Designing a minibinder against a phosphotransferase system enzyme IIB component

The target was an enzyme IIB component from Bacillota, possibly a single domain of it: MSIVFSRIDDRLIHGQVVTTWANMHRIEQIIILNDKVAGDKTQKNILKMSAPQGIKVQAFPVEKFGEIIKKNEITRRTMLLFTTSVDVLRAVDAGIPIDALNIGGMRFQEGRQRLSKALAVTEEEKQAFQKLLDGGLNITIQMVPNDEKVNLKEVIQ

The starting binder had 63 residues: NEEEERFKRVAEYLIDYFKSGGKISKFDKETKKEIKKLFKKMKKKGKIKSEEDKKVFEDLMKN

Folding the sequences together gives this model.
């Protein structure tokens, strides 16, 4: 199986954080599953052209990627990158194989409630997390590999 | 709105990229133009305040 790491980070790719995780998992490509990014030619090109050496970056609408992997074998070691739990739920519902989920960053902003220092969510995002947990997905909060892992079940109540 | 969220996300990404030693030369001509438009818009909105950010802006506009 070539999808080996899945992460939520509302900053998507930033600095050493993403490259540290990618190196740890020997990632060969990062696939951003986000409809707005996939439809934004400028943002998509910026991300692709600034990709770390040795790592290919692509962006797709969530359900479209689900269709692609039904017809095409993924041979590169792949990291999936999301900005919200709502899109992770869409990916699971579309048959994209996600065995575990890392939460790197979900910043406080209007419409989100803080659940911990590292996690803020909208009501819709909270409900999506609940559905993912009910389905048995292992979800941990950890910004960088050196941080203590926090199980989402302990924070979301 | 969607345009403000896009602007913020792309702006933050690019500032971090350049501060980390990222090169403008990695981008094609069309994408460089869009990056420069974005940074000019950031300056007009008063979003380039720190001396580090001002240096990023100045270096970008030279190229």
């Amino acid at each position: 199986m070539s999808i080996v790491f899945s992460r939520i980070d509302d900053r998507l790719i930033h600095g050493q954080v993403v490259t540290t995780w990618a190196n740890m998992h020997r990632i060969e490509q990062i696939i951003i599953l986000n409809d707005k990014v996939a439809g934004d030619k400028t943002q998509k090109n910026i991300l692709k052209m600034s990709a770390p050496q040795g790592i290919k970056v692509q962006a797709f609408p969530v359900e479209k990627f689900g269709e692609i992997i039904k017809k095409n074998e993924i041979t590169r070691r792949t990291m999936l990158l999301f900005t919200t739990s709502v899109d992770v739920l869409r990916a699971v519902d579309a048959g994209i194989p996600i065995d575990a989920l890392n939460i790197g960053g979900m910043r406080f902003q209007e419409g989100r409630q803080r659940l911990s220092k590292a996690l803020a969510v909208t009501e819709e995002e909270k409900q999506a997390f609940q559905k993912l947990l009910d389905g048995g997905l292992n979800i941990t909060i950890q910004m960088v590999p050196n941080d203590e892992k926090v199980n989402l079940k302990e924070v979301i109540q | 709105n969607e345009e403000e969220e896009r602007f913020k996300r792309v702006a933050e990404y690019l500032i971090d990229y350049f501060k980390s030693g990222g090169k403008i030369s990695k981008f094609d001509k069309e994408t460089k133009k869009e990056i420069k438009k974005l940074f000019k818009k950031m300056k007009k909105k008063g979003k380039i305040k720190s001396e580090e950010d001002k240096k990023v802006f100045e270096d970008l506009m030279k190229n």

The site combined a helical stretch of the target, carrying Q43, I46, L47, M49 and S50, with charged residues including R11, K36, D40 and R107. The binder met it with helix 1, the following loop and helix 2. All structures and binding effects here were inferred by computation, not observed. Each trial mutated the best design so far, called the incumbent.

1. For the Y13Q+Y17F variant, the predicted strength of binding grew, and it became the incumbent. On binder helix 1, Y13 had lain against target I13, I46, L47 and S50, hydrogen-bonding to S50. Q13 kept the L47 contact and bonded instead to target Q43, a natural partner for another amide. Binder F17, lacking the tyrosine hydroxyl, touched the target's hydrophobic M49 as well as S50. Either mutation could have supplied the gain.

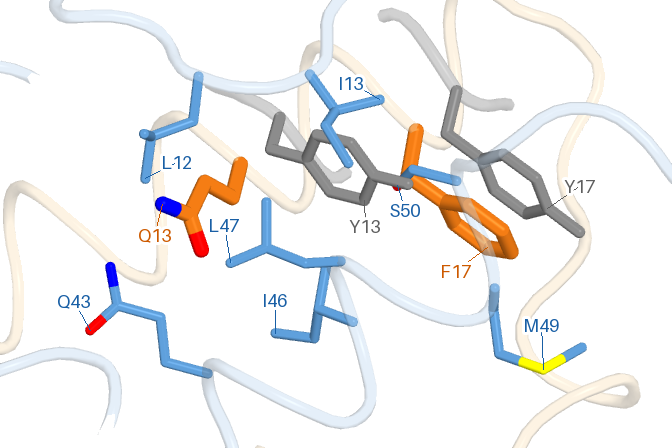
Y13Q+Y17F near target Q43, L47, M49 and S50, with old side chains gray, new ones orange and target residues blue. Each close-up shows one of several predicted models, with close polar atoms joined by dashes; the description keeps to bonds found in a majority of the models.

2. Per the model, binding after Q13V moved sharply downward relative to the incumbent. Valine touched target I13 and S50 but had no side-chain group to hydrogen-bond with Q43. The binder shifted, and its E12 lost a salt bridge to target R107, suggesting that the glutamine had helped hold helix 1 in position.

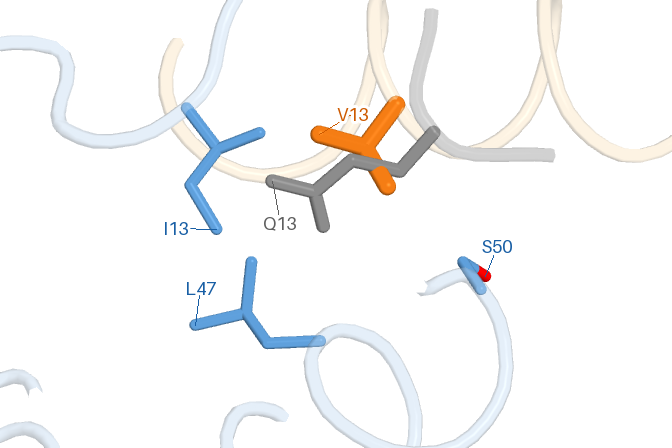
Q13V with target I13, L47 and S50, the old binder superimposed on the new pose.

3. The prediction was that Q13F+I35Y greatly weakened binding. Binder F13 lay against target L12, Q43, I46 and L47, while Y35 on helix 2 added a hydrogen bond to the backbone of target T42. The added contacts may not have repaid the lost hydrogen bond to Q43, although the bulk of Y35 could also have been responsible.

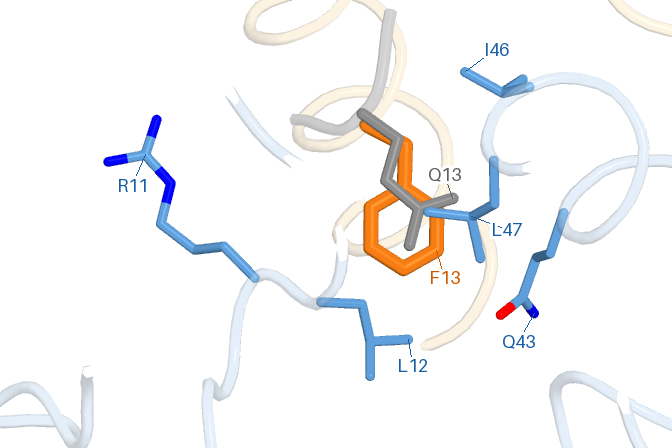
Q13F with target L12, Q43, I46 and L47.

4. For the R9T+F17I+F27Y variant, the computed strength of binding shrank greatly. In the incumbent, R9 had paired with target D40 and Q43, while F17 and F27 covered the patch around target M49. The variant could not be placed reliably on the target, so its contacts and the cause of the loss remained unknown.

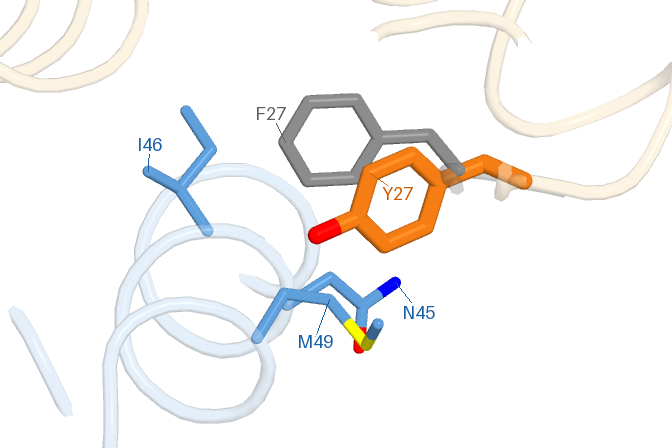
F27Y with target N45, I46 and M49, the variant superimposed on the earlier design's pose.

5. Modelled binding after Q13S+L14V+F27Y moved downward from the incumbent. Binder S13 still hydrogen-bonded to target Q43 but lost glutamine's packing against Q43 and L47, and V14 still touched target I46. In the binder loop, Y27 gave up phenylalanine's hold on target I46 and M49. Thinner packing at either 13 or 27 was a plausible cause.

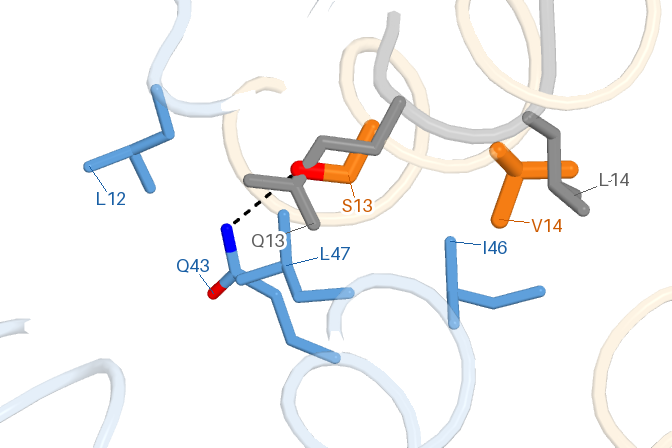
Q13S+L14V with target Q43, I46 and L47.

6. R9S+E12Y was expected to weaken binding greatly. On helix 1, S9 kept a hydrogen bond to target Q43 but lost the salt bridge to D40. Binder E12 had bridged to target R11 and R107, whereas Y12 only grazed R107. Both mutations removed charge pairs, so their costs could not be separated.

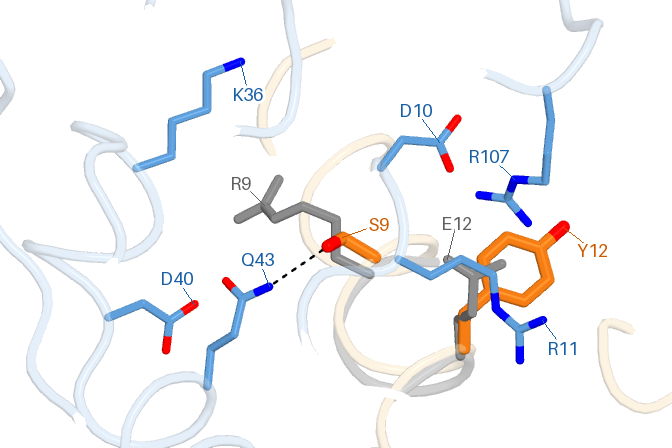
R9S+E12Y with target R11, D40, Q43 and R107.

7. For the E12W variant, the predicted strength of binding shrank steeply. Tryptophan still rested against target R11, but the salt bridges to R11 and R107 were gone. This single mutation suggested that the target's two arginines favored a negative charge here, and that a large ring was a poor substitute.

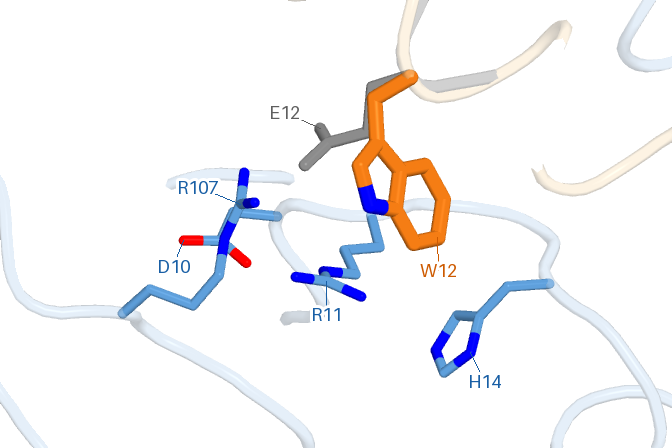
E12W with target D10, R11, H14 and R107.

8. Per the model, E5I+F17V moved binding below that of the incumbent. Isoleucine at binder position 5 removed a salt bridge to target K36 and made no lasting contact of its own. V17 still reached target M49 and S50, though with a smaller side chain. The lost charge pair, the lost ring or both could have mattered.

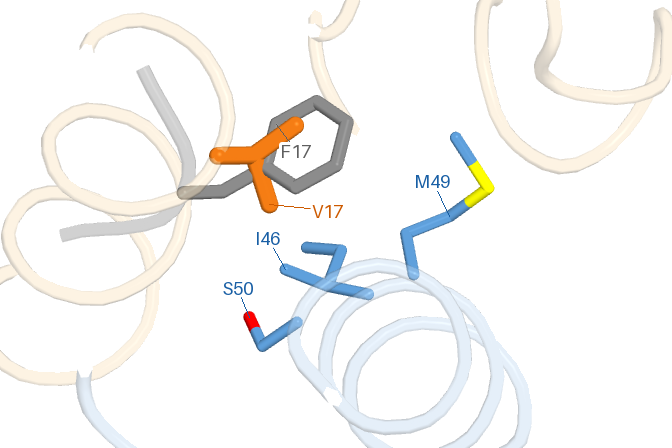
F17V with target I46, M49 and S50.

9. The prediction was that D53S strengthened binding, and the mutation was carried forward. Position 53 sat on binder helix 3, where neither residue made steady contact with the target. Elsewhere, binder R9 lost its hydrogen bond to target Q43, and E12 lost its contacts with target R11. The contacts did not explain the gain.

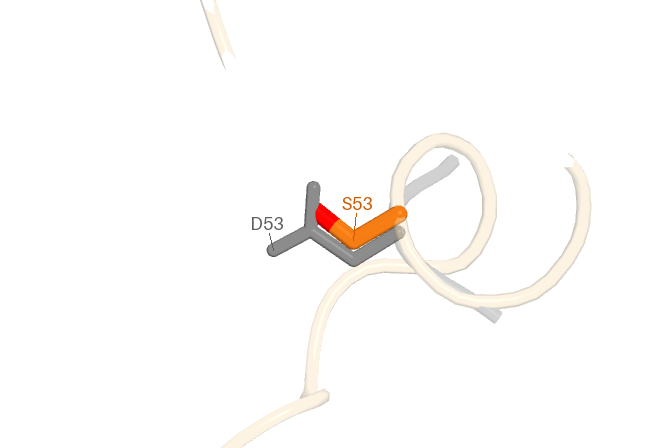
D53S, with no target residue near enough to draw.

10. For the V10T variant, the computed strength of binding shrank. V10 on helix 1 had rested against target Q43, whereas threonine only brushed Q43 and I46. The two side chains have similar shapes, so the likely cost was a hydroxyl where a methyl group had fitted. Binder R9 regained its hydrogen bond to Q43, apparently without compensating.

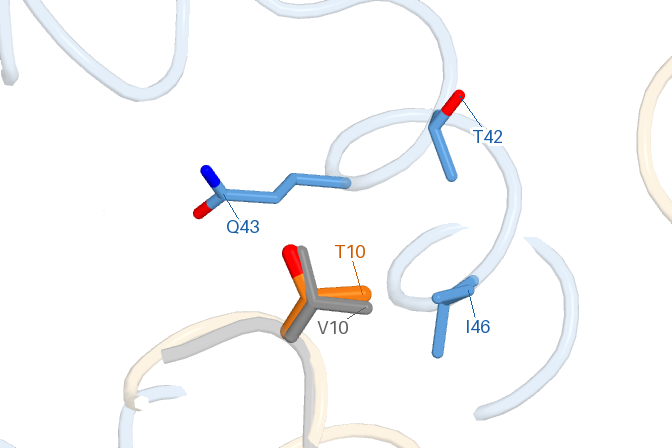
V10T with target T42, Q43 and I46.

11. Modelled binding after K26S moved neither up nor down to any real degree, and the incumbent stayed. Both lysine and serine at this binder loop position only skimmed target M49, so there was probably little to lose by removing the long, charged side chain.

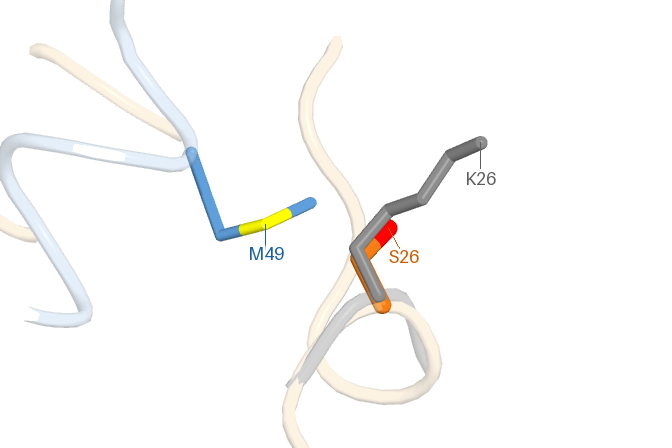
K26S with target M49.

12. R9H+E12M+F27R was predicted to weaken binding. Binder H9 left target K36 and barely reached Q43, while M12 traded the salt bridge with target R107 for packing against R11. R27 lost the contacts with target I46 and M49, a hydrophobic pair that seemed ill suited to a charged side chain. No single mutation could be blamed.

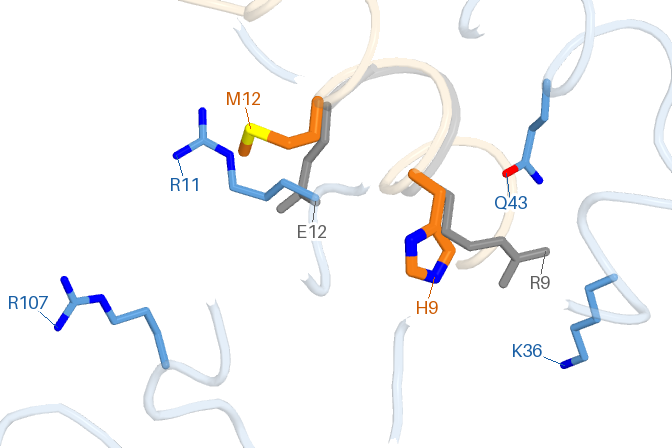
R9H+E12M with target R11, K36, Q43 and R107.

13. For the F27L+D28S+E34D variant, the predicted strength of binding grew, and all three mutations entered the incumbent. L27 preserved the hydrophobic contacts with target I46 and M49. Where D28 and E34 had made only glancing contact, S28 formed a backbone hydrogen bond with target N45, and D34 bonded to target T42 despite lying near the like-charged D40. Binder T31 also settled against T42 and N45. Together, the mutations may have seated the loop and helix 2 more snugly.

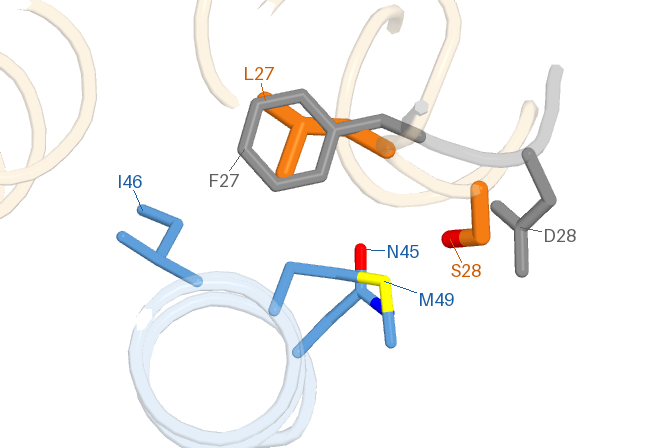
F27L+D28S with target N45, I46 and M49.

14. Per the model, binding after R9Q+S20N stayed about level with the incumbent, which was retained. Binder Q9 avoided the like-charge approach to target K36 and hydrogen-bonded to Q43. N20 touched target G15 but lost serine's hydrogen bond to its backbone. The two helix 1 changes may have cancelled, or each may have mattered little.

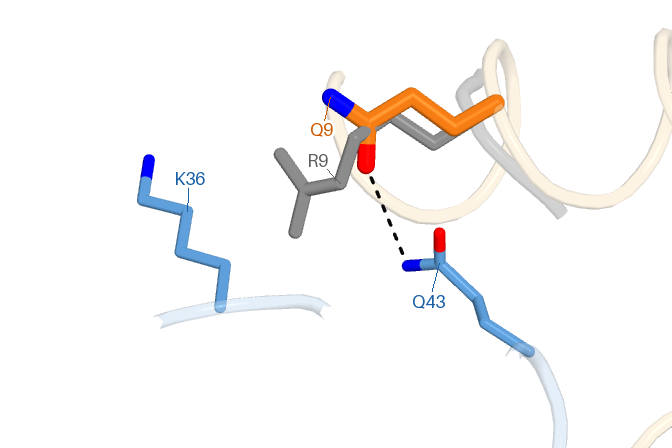
R9Q with target K36 and Q43.

15. The prediction was that R6H+L14Y+D16H weakened binding severely. Binder H6 replaced a salt bridge to target D40 with a hydrogen bond, and H16 touched target R11 and H14 without aspartate's bridge to R11. Histidine is mostly neutral, so the missing charge pairs were a likely cause, though the larger Y14 against target I46 could have contributed.

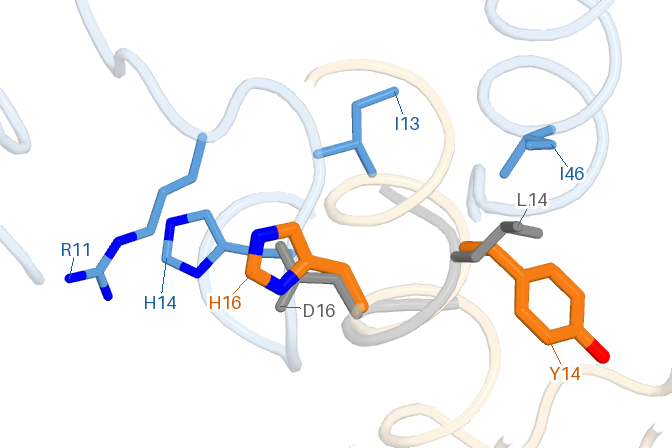
L14Y+D16H with target R11, I13, H14 and I46.

16. For the T31H variant, the modelled strength of binding shrank. On helix 2, histidine kept threonine's contacts with target T42 and N45 and also reached K41. However, binder L27 lost target M49, and S28 lost its backbone hydrogen bond with N45. The larger residue seemed to gain contacts at the neighboring loop's expense.

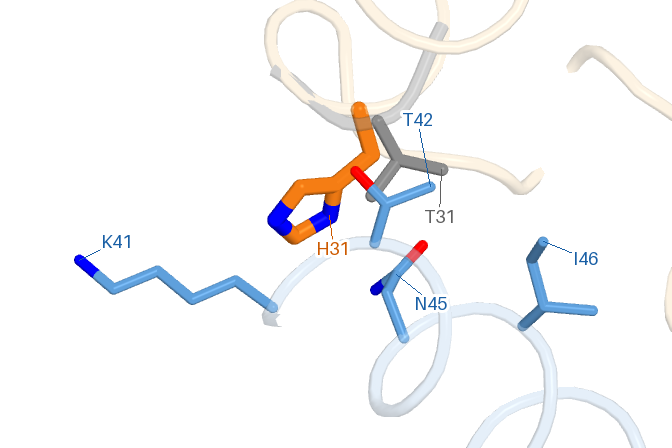
T31H with target K41, T42, N45 and I46.

17. Computed binding after E2S moved scarcely at all relative to the incumbent, and the mutation was not kept. E2, at the start of helix 1, had paired with target K36 in the starting design but no longer held any steady contact. Serine made none either.

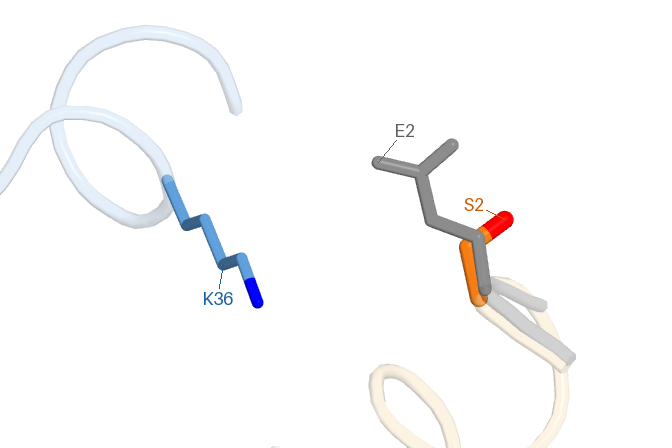
E2S with target K36.

18. S28E was expected to leave binding essentially unchanged, and the incumbent stood. Glutamate kept the backbone hydrogen bond with target N45 and added packing there, while binder I35 regained target T42 and I46. A bond made through the backbone could explain why the loop accepted either side chain.

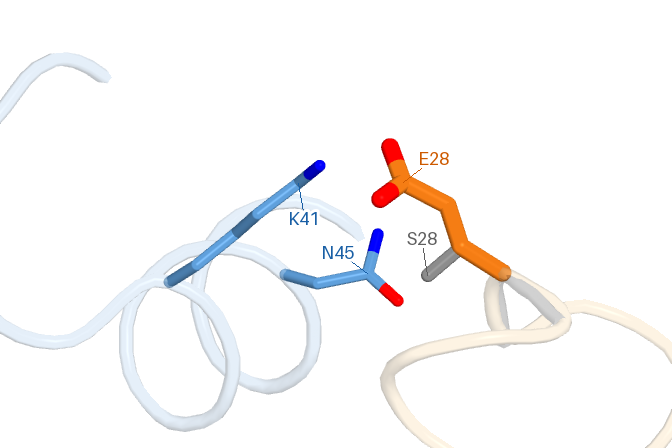
S28E with target K41 and N45.

The best design came from trial 13, carried Y13Q+Y17F+F27L+D28S+E34D+D53S, and was predicted to bind far better than the start, with a confidently modelled interface: NEEEERFKRVAEQLIDFFKSGGKISKLSKETKKDIKKLFKKMKKKGKIKSEESKKVFEDLMKN

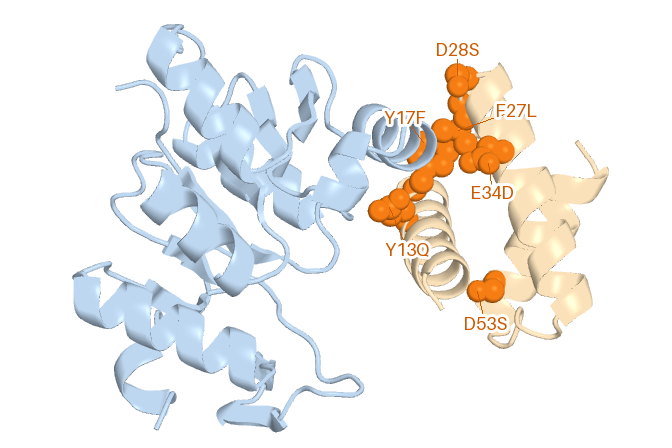
The final complex, with the target pale blue, the binder pale orange and side chains that differ from the start as orange spheres.

Overall, the predictions favored a binder with hydrophobic contacts on the target helix, framed by specific polar pairs. Binder position 13 did best as glutamine, which both hydrogen-bonded to target Q43 and packed against L47. Nonpolar residues suited binder positions 10, 14, 17 and 27: valine against target Q43, leucine against I46, phenylalanine against M49 and S50, and leucine or phenylalanine across I46 and M49. The favored charges were binder E12 and D16 facing target R107 and R11, and binder R6 facing target D40, although of these three only E12 was tested alone. Small polar residues at binder 31 and 34, with a backbone hydrogen bond at 28, engaged target N45 and T42.

The predictions argued against giving up those salt bridges for bulk, placing a hydrophobic residue at binder 13, adding a hydroxyl at 10 or enlarging 31 to histidine. Tyrosine and arginine at 27 also fared poorly, though always alongside other mutations. Binder positions 2, 26 and 28 tolerated the substitutions tried, and serine at 53 was favored for reasons the interface did not reveal.